Designing a nanobody against a DNA glycosylase domain

The starting design is a 116-residue nanobody that sits against a largely helical surface of its target, a DNA glycosylase/AP lyase H2TH DNA-binding domain-containing protein from Actinomycetota (possibly one domain of it). All structures and binding outcomes here come from a computer model, and none has been measured.

Target sequence: MDQARLAGVGNLIADEALWKAGLDPRRPASSLTTAETRRLHRHLRAVVSDLLERGGSHLGDLLAARVPGGRCPRDGEPLARDQVGGRTTWWCPRHQR

Starting nanobody: EVQLVESGGGQVETGGSLRLSCQASGSLSSLWFVAWFRQRPGKEREFVATIFIFEGVTTYGSSVKGRFTISRDNAKSTVYLQMNSLKPEDTAVYYCYALSVRGNSWGQGTQVTVSS

Backbone model:
Amino acid sequence: MDQARLAGVGNLIADEALWKAGLDPRRPASSLTTAETRRLHRHLRAVVSDLLERGGSHLGDLLAARVPGGRCPRDGEPLARDQVGGRTTWWCPRHQR
Amino acid sequence: EVQLVESGGGQVETGGSLRLSCQASGSLSSLWFVAWFRQRPGKEREFVATIFIFEGVTTYGSSVKGRFTISRDNAKSTVYLQMNSLKPEDTAVYYCYALSVRGNSWGQGTQVTVSS
Repeated sequence: MDQARLAGVGNLIADEALWKAGLDPRRPASSLTTAETRRLHRHLRAVVSDLLERGGSHLGDLLAARVPGGRCPRDGEPLARDQVGGRTTWWCPRHQR
Repeated sequence: EVQLVESGGGQVETGGSLRLSCQASGSLSSLWFVAWFRQRPGKEREFVATIFIFEGVTTYGSSVKGRFTISRDNAKSTVYLQMNSLKPEDTAVYYCYALSVRGNSWGQGTQVTVSS
């Protein structure tokens, strides 16, 4: 069993949930509509539950693309990478708004 | 980065109860979820319980389900782990963990020792 090292995978969880929800990580939380907030939290619960129940060996669709030159698995857009809120963040600038 | 401080650990006999606290430095509403993990002697950290802050949904590891309850007090920015029917195998360092858009944080841990 692979151990769940959430300290090492927290950025992956955040990136995956925001990517699935189609939300730009640079948006302040106060700018999210109720619907956007519910969508983000639905995806977050799914990602975290998969990690905790399955031992964290699979974190979702974005993981392999989080490298230099990586592209969005949904639409092929080169992923953006920057420091957001003090963490290295990867996102698709095409569909995450 | 949110700071997390655990408290409430200690020594207790088999069958006893303890309540752990995890106080966050800011509002719980800024967090996506808070979880408890534990590390038993010689073992890897393992999941104990999670509370998702927005919806209030809770989940538990199979070894503690029915005995442990995770809860929160938003006014005190604190998450609790009520541990009942304790067994020697519950002996571990218990860690609080939180995740938000700003990343994750771990507490320093609090020791729980369950004696036979």

Numbering runs sequentially along each chain, without an antibody numbering scheme. Residues belong to the nanobody unless marked as the target's.

In CDR1, Trp32 rests against target Ala14, Leu18, His41 and Leu44, and Phe33 against target Val48. In CDR2, Phe52, Phe54 and Val57 follow the target helix bearing Thr37, His41, Arg45 and Val48. In CDR3, Tyr97 meets target Leu6, Leu99 covers target Gly10 and Ile13, and the Val101 backbone hydrogen-bonds to target Arg87. Framework residues Phe37, Phe47 and Trp106 together cover target Leu6, Ala7 and Leu52.

Each candidate is made from, and compared with, the best design so far, called the parent sequence.

What happens with Phe52 to Leu and Phe54 to His? Prediction: the pair is expected to impair binding greatly. In the parent, Phe52 lies against target Arg45 and Val48, and Phe54 against target Thr37 and His41. The candidate has no reliable placement. A smaller side chain and a more polar ring may cover this helix less well, but their effects cannot be separated.

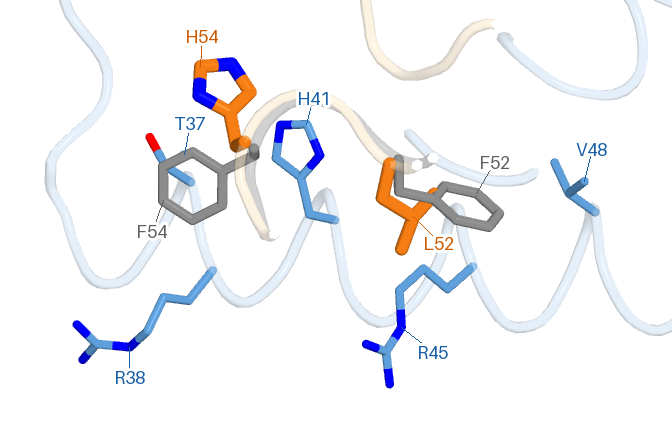
Phe52 to Leu and Phe54 to His, overlaid on the parent's pose near target Thr37, His41, Arg45 and Val48, with old side chains gray, new ones orange and target residues blue. Here and below, any dashes link polar atoms that lie close in one sampled model; the text counts only contacts that most of the models share.

How does Thr50 to Ser fare in CDR2? Prediction: binding is essentially unchanged. Thr50 only grazes target Leu52, and serine makes no lasting contact, so the lost methyl group probably contributes little. Asn104 gains a hydrogen bond to the backbone of target Gly10, but the parent stays.

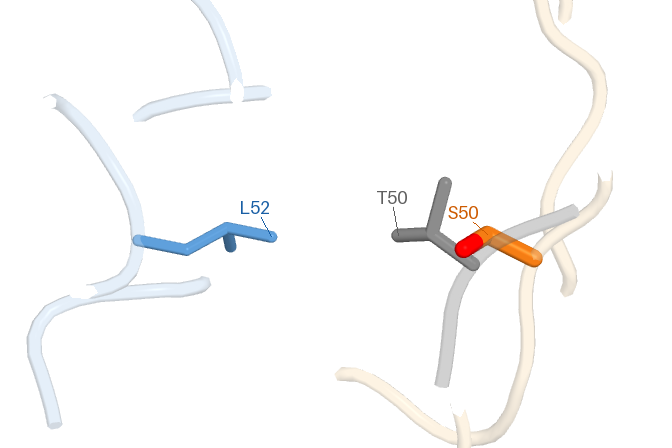
Thr50 to Ser, with target Leu52.

What about Phe54 to His with Asn104 to Gln? Prediction: these edits are modelled to impair binding severely. Phe54 covers target Thr37 and His41, while Asn104 in CDR3 only brushes target Ala7 and Gly10. The model cannot place this candidate confidently. His54 is shared with the first candidate, which casts suspicion on it without isolating it.

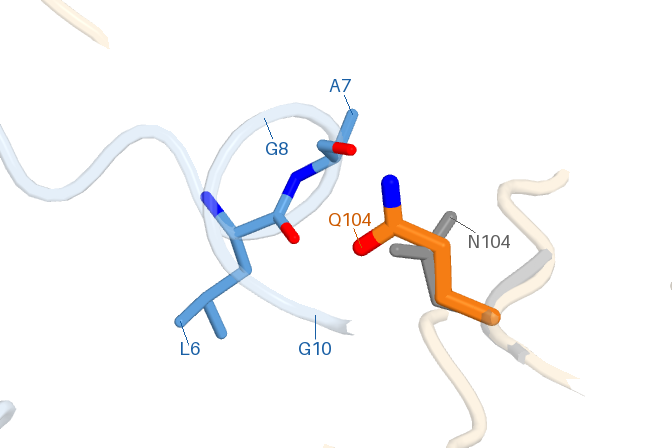
Asn104 to Gln, overlaid on the parent's pose beside target Leu6, Ala7, Gly8 and Gly10.

What does Tyr97 to Leu do? Prediction: it is expected to impair binding. Tyrosine reaches target Leu6, whereas leucine finds no steady partner and the nanobody shifts. Hydrophobic character alone seems insufficient here, perhaps because leucine lacks the ring's reach.

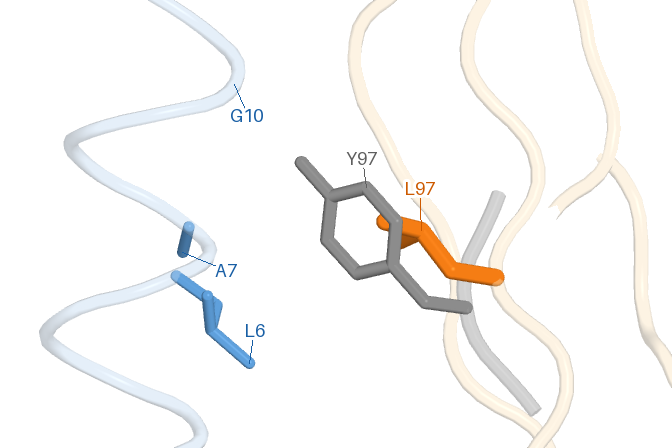
Tyr97 to Leu, with target Leu6, Ala7 and Gly10.

And Arg102 to Thr in CDR3? Prediction: binding stays about level, and the parent is retained. Both side chains make only glancing contact with target Gly85 and Arg87, so the charge and length at this position appear to matter little.

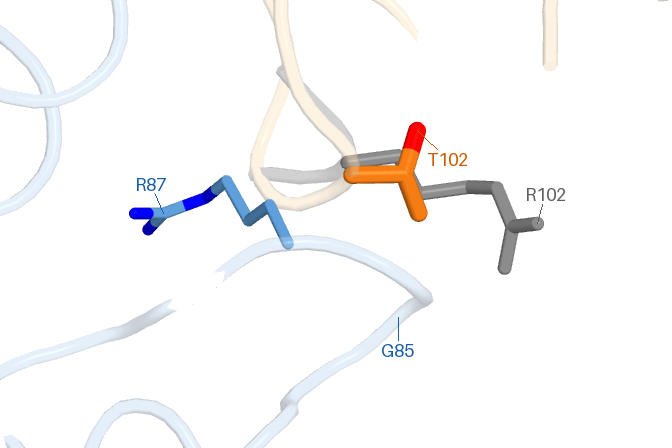
Arg102 to Thr, with target Gly85 and Arg87.

What follows from Trp32 to Tyr, Leu99 to Ile and Gly103 to Ser? Prediction: the combination is computed to impair binding. The edits shrink the ring on target Ala14, Leu18, His41 and Leu44, move the branch point of the side chain on target Gly10 and Ile13, and replace a flexible glycine near target Asn11 and Arg87. Any of these could disturb the fit, and no dependable pose emerges to show which.

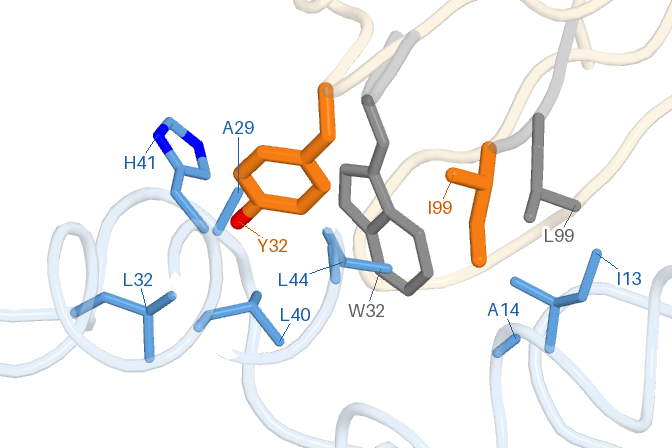
Trp32 to Tyr and Leu99 to Ile, with target residues including Ile13, Ala14, His41 and Leu44.

How do Phe33 to Pro, Phe54 to Leu and Tyr97 to Leu fare together? Prediction: they are expected to impair binding. The nanobody adopts a different pose. Pro33 keeps the contact with target Val48, but Leu54 loses target Thr37 and His41, and Leu97 leaves target Leu6 to skim target Leu52. Leu97 is already unfavorable alone, so this says little about the other edits.

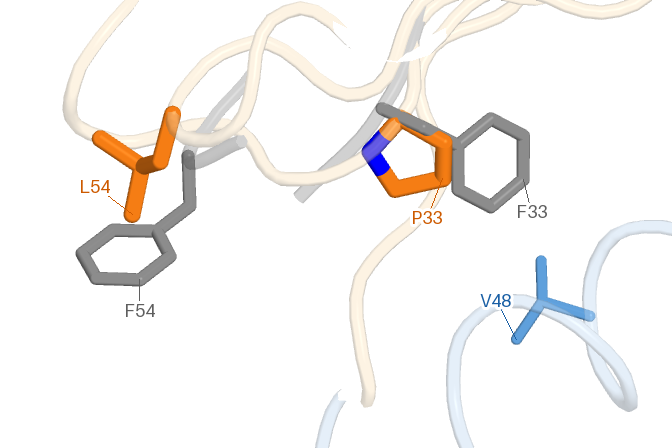
Phe33 to Pro and Phe54 to Leu near target Val48, with the parent overlaid on the candidate's pose.

What about Phe52 to Leu with Glu55 to Asp? Prediction: the model expects this to impair binding. Leucine removes the ring lying on target Arg45 and Val48, while aspartate shortens an acid at the fringe of target His41, Arg42 and Arg45. The resulting pose is uncertain. Both candidates with Leu52 fall behind, suggesting that the ring matters, though neither tests it alone.

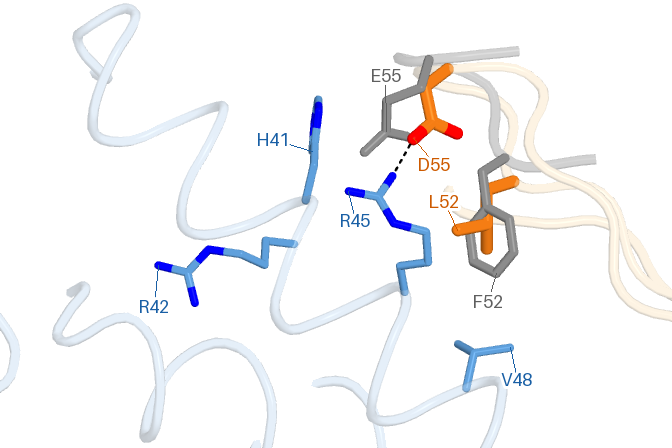
Phe52 to Leu and Glu55 to Asp, with target His41, Arg42, Arg45 and Val48.

What happens with Phe54 to Arg and Leu99 to Thr? Prediction: the edits are expected to impair binding sharply. They replace the nonpolar contacts with target Thr37 and His41 and with target Gly10 and Ile13, and no trustworthy pose results. Arginine brings positive charge toward an arginine-rich helix, and threonine offers less greasy surface, so either could be responsible.

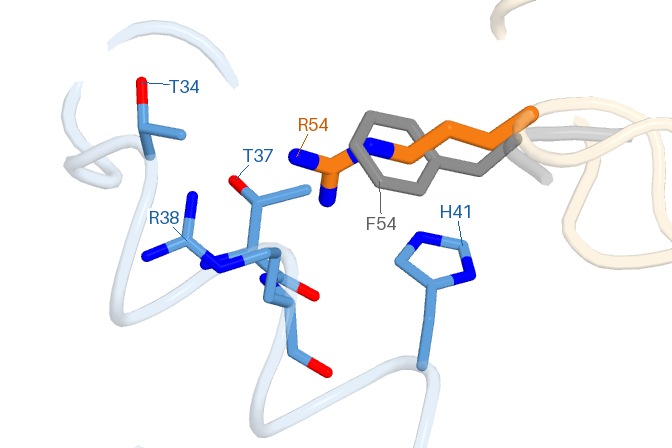
Phe54 to Arg, overlaid on the parent's pose beside target Thr34, Thr37, Arg38 and His41.

What do Trp32 to Leu, Phe33 to Leu and Val101 to Ser do? Prediction: together they are modelled to impair binding. Leu32 keeps target His41 and Leu44 but trades target Ala14 and Leu18 for target Leu40. Leu33 moves from target Val48 to Leu44, and Ser101 hydrogen-bonds to the backbone of target Ala29 in place of the bond to target Arg87. As the nanobody shifts, framework contacts grow, but Phe54 loses target Thr37 and Leu99 loses target Gly10 and Ile13. The smaller CDR1 side chains may let it settle into a poorer position.

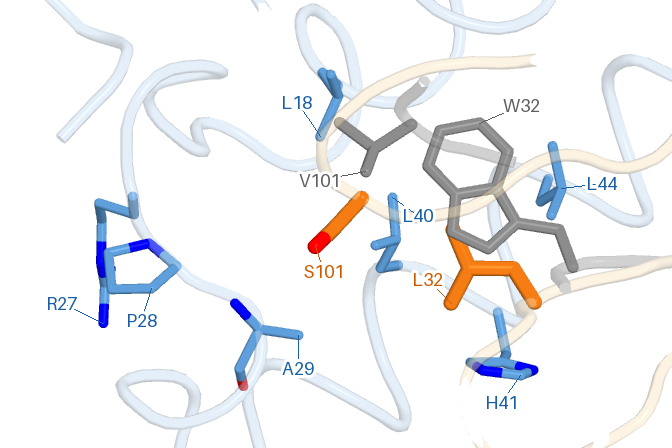
Trp32 to Leu and Val101 to Ser, with target residues including Leu18, Ala29, Leu40, His41 and Leu44.

How about Glu55 to Leu, Tyr97 to Arg and Arg102 to Thr? Prediction: this set is expected to impair binding heavily, and its pose is unresolved. Thr102 is neutral alone, so the likelier causes are losing the acid near target Arg45 and putting a charge beside nonpolar target Leu6.

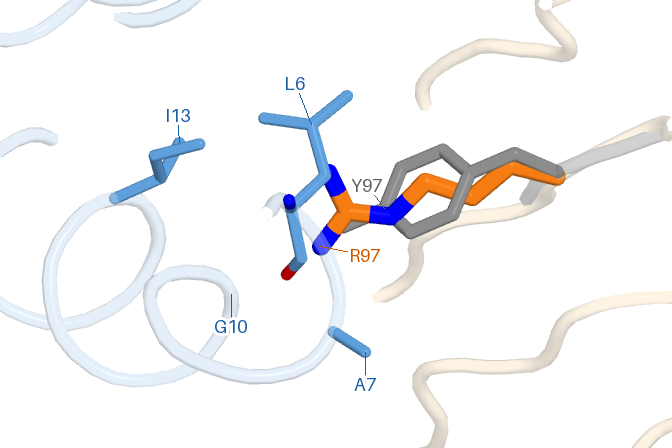
Tyr97 to Arg, overlaid on the parent's pose beside target Leu6, Ala7, Gly10 and Ile13.

What does Val101 to Pro do? Prediction: it is expected to improve binding. The backbone hydrogen bond to target Arg87 gives way to a faint touch, so the contacts do not explain the gain. Proline may stiffen CDR3 in a useful shape. This candidate becomes the parent sequence.

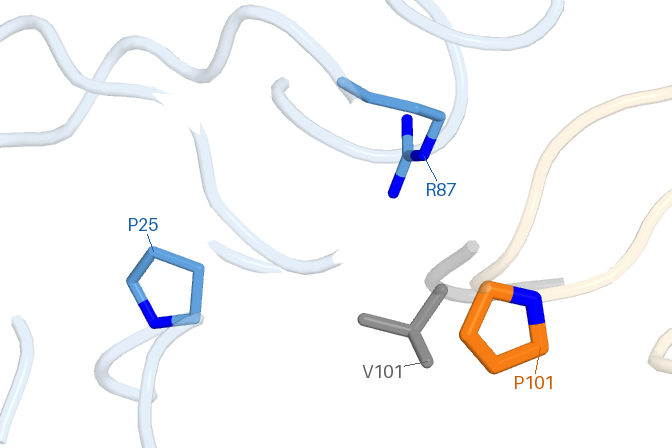
Val101 to Pro, with target Pro25 and Arg87.

How does Tyr97 to Trp fare? Prediction: the edit is computed to impair binding greatly. In this parent, Tyr97 lightly touches target Leu6 and Gly10. Tryptophan presses on target Gly10 and Ile13, and the nanobody shifts, with Trp32 leaving target Ala14, His41 and Leu44 for target Ala29 and Leu32. The larger ring seems to gain local contact at the expense of the wider fit.

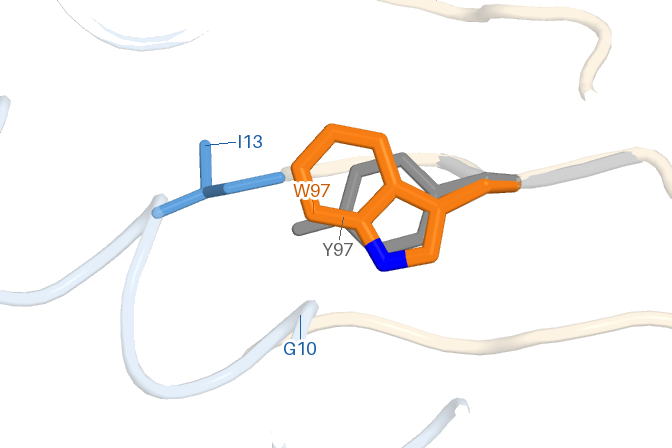
Tyr97 to Trp near target Gly10 and Ile13, with the parent overlaid on the candidate's pose.

What about Phe33 to Trp with Asn104 to Val? Prediction: the pair is expected to impair binding severely. Phe33 now sits against target Leu44 and Val48, where tryptophan may be too bulky. Valine removes an amide capable of hydrogen bonding near target Ala7 and Gly10. With no convincing pose, both explanations remain open.

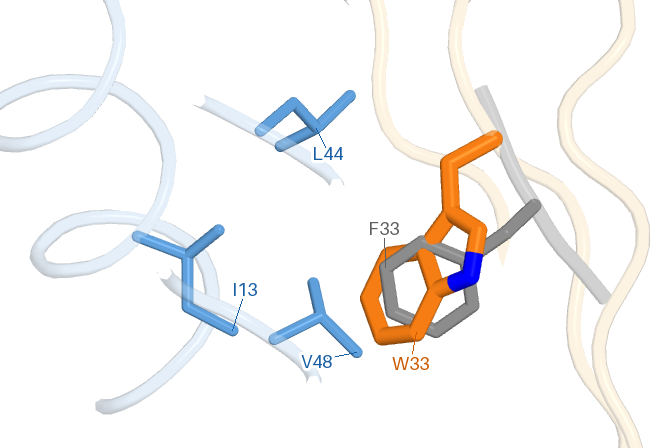
Phe33 to Trp, with target Ile13, Leu44 and Val48.

What happens with Glu55 to Trp? Prediction: this single edit is modelled to impair binding by a wide margin. In the current parent, Glu55 forms a salt bridge with target Arg45, and the candidate has no reliable placement. Tryptophan cannot pair with that charge and adds bulk, either of which may unsettle CDR2.

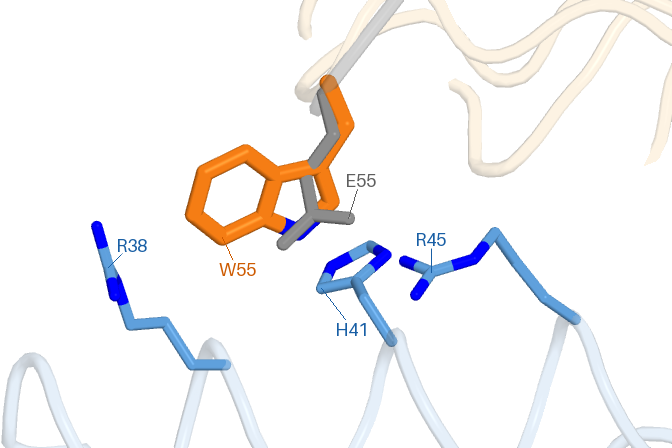
Glu55 to Trp, overlaid on the parent's pose beside target Arg38, His41 and Arg45.

And Leu99 to His? Prediction: it is expected to impair binding. Histidine stays against target Gly10 and hydrogen-bonds to its backbone, but gives up leucine's contact with target Ile13. The new polar bond apparently does not repay the lost hydrophobic packing.

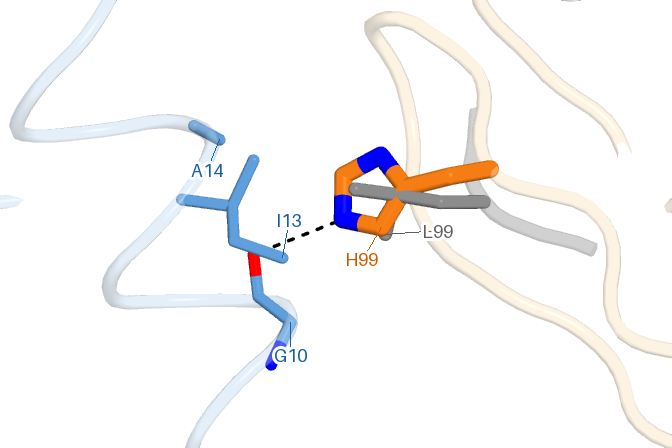
Leu99 to His, with target Gly10, Ile13 and Ala14.

What follows from Glu55 to Asp and Asn104 to Gln? Prediction: the pair is computed to improve binding. Asp55 preserves the salt bridge with target Arg45. Where Asn104 only brushes the target, the longer Gln104 lies against target Gly10 and hydrogen-bonds to the backbone of target Ala7 and Gly10. Tyr97 gains target Val9, and framework Arg45 forms a backbone hydrogen bond with target Met1, while Trp32 loses target His41 and Phe37 loses target Leu6.

Glutamine's reach is a plausible cause, though it is not isolated. Each edit appeared earlier in an unfavorable pair, so those losses may reflect their partners or the different parent. Both edits are carried forward.

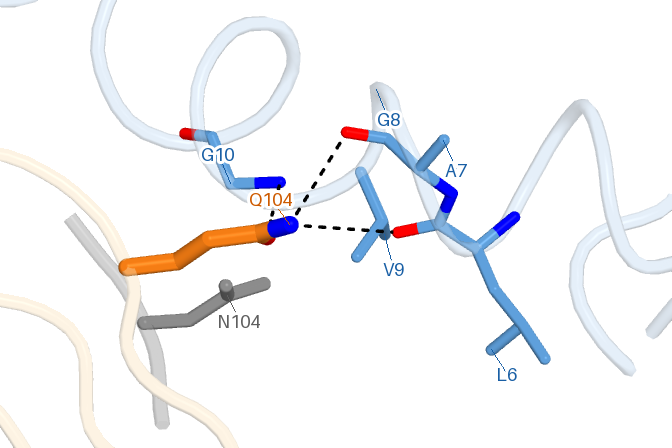
Asn104 to Gln, with target Leu6, Ala7, Gly8, Val9 and Gly10.

What do Phe54 to Leu, Val57 to Tyr and Ser100 to Gly do? Prediction: the model expects them to improve binding. Leu54 keeps target Thr37 and His41, showing that this contact can form without a ring. Tyr57, like valine, rests on target Arg45, but offers a broader face. Position 100 has no steady contact before or after. Phe37 regains target Leu6, Phe47 meets target Glu53, and Thr59 hydrogen-bonds to that glutamate, while the bond to target Met1 disappears. No single edit can take the credit, and all three enter the parent sequence.

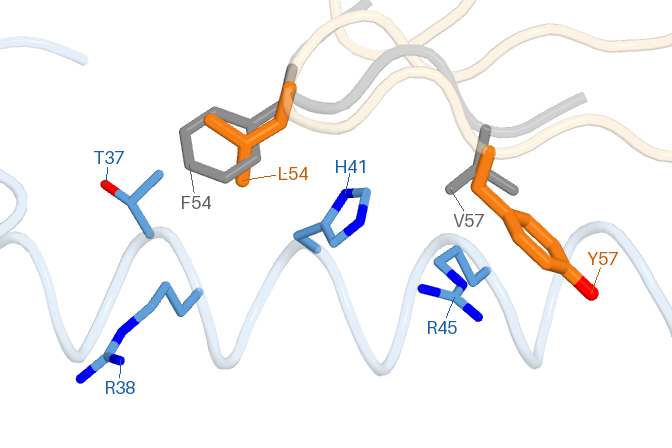
Phe54 to Leu and Val57 to Tyr, with target Thr37, Arg38, His41 and Arg45.

How do Phe52 to Trp, Leu99 to Phe and Pro101 to Leu fare? Prediction: they are expected to impair binding greatly. Trp52 retains target His41, Leu44, Arg45 and Val48, Phe99 adds target Ala14 and Leu44 to target Gly10 and Ile13, and Leu101 keeps proline's contact with target Ala29. Trp32 trades target Ala14 for His41, Phe33 loses target Ile13, and Phe37 loses target Leu6. These exchanges do not clearly explain so large a loss. Crowding or the removal of proline's stiffness may contribute.

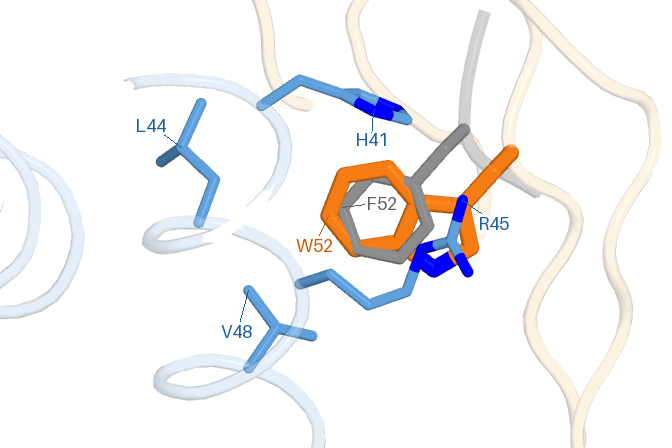
Phe52 to Trp, with target His41, Leu44, Arg45 and Val48.

The best design overall carries Phe54 to Leu, Glu55 to Asp, Val57 to Tyr, Ser100 to Gly, Val101 to Pro and Asn104 to Gln. Together they are predicted to improve binding greatly over the start, with a confidently modelled interface.

Final nanobody: EVQLVESGGGQVETGGSLRLSCQASGSLSSLWFVAWFRQRPGKEREFVATIFILDGYTTYGSSVKGRFTISRDNAKSTVYLQMNSLKPEDTAVYYCYALGPRGQSWGQGTQVTVSS

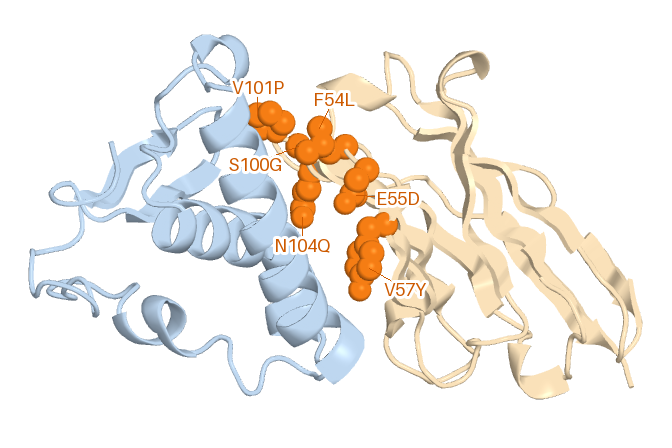
The final complex, with the target pale blue, the nanobody pale orange and side chains that differ from the start as orange spheres.

For this target, the predictions favor a closely fitted hydrophobic center. Trp32 covers target Ala14, Leu40 and Leu44, Phe33 covers target Ile13 and Val48, Phe52 lies along the helix from target His41 to Val48, and Leu99 meets target Gly10 and Ile13. Framework Phe37, Phe47 and Trp106 extend this surface over target Leu6 and Leu52. At position 97, tyrosine is preferred to both leucine and tryptophan, and in the final model it touches target Val9 and hydrogen-bonds to the backbone of target Gly10.

Around that center, the predictions favor proline at 101, an acid at 55 facing target Arg45, and, as parts of combined edits, a nonpolar residue at 54, tyrosine at 57 and glutamine at 104 reaching the backbone of target Gly10. Positions 50 and 102 tolerate the edits tried. The predictions argue against removing the acid at 55 or making position 99 polar and, less firmly because those edits came in groups, against histidine or arginine at 54 and against shrinking or enlarging the rings at 33 and 52 or shrinking Trp32.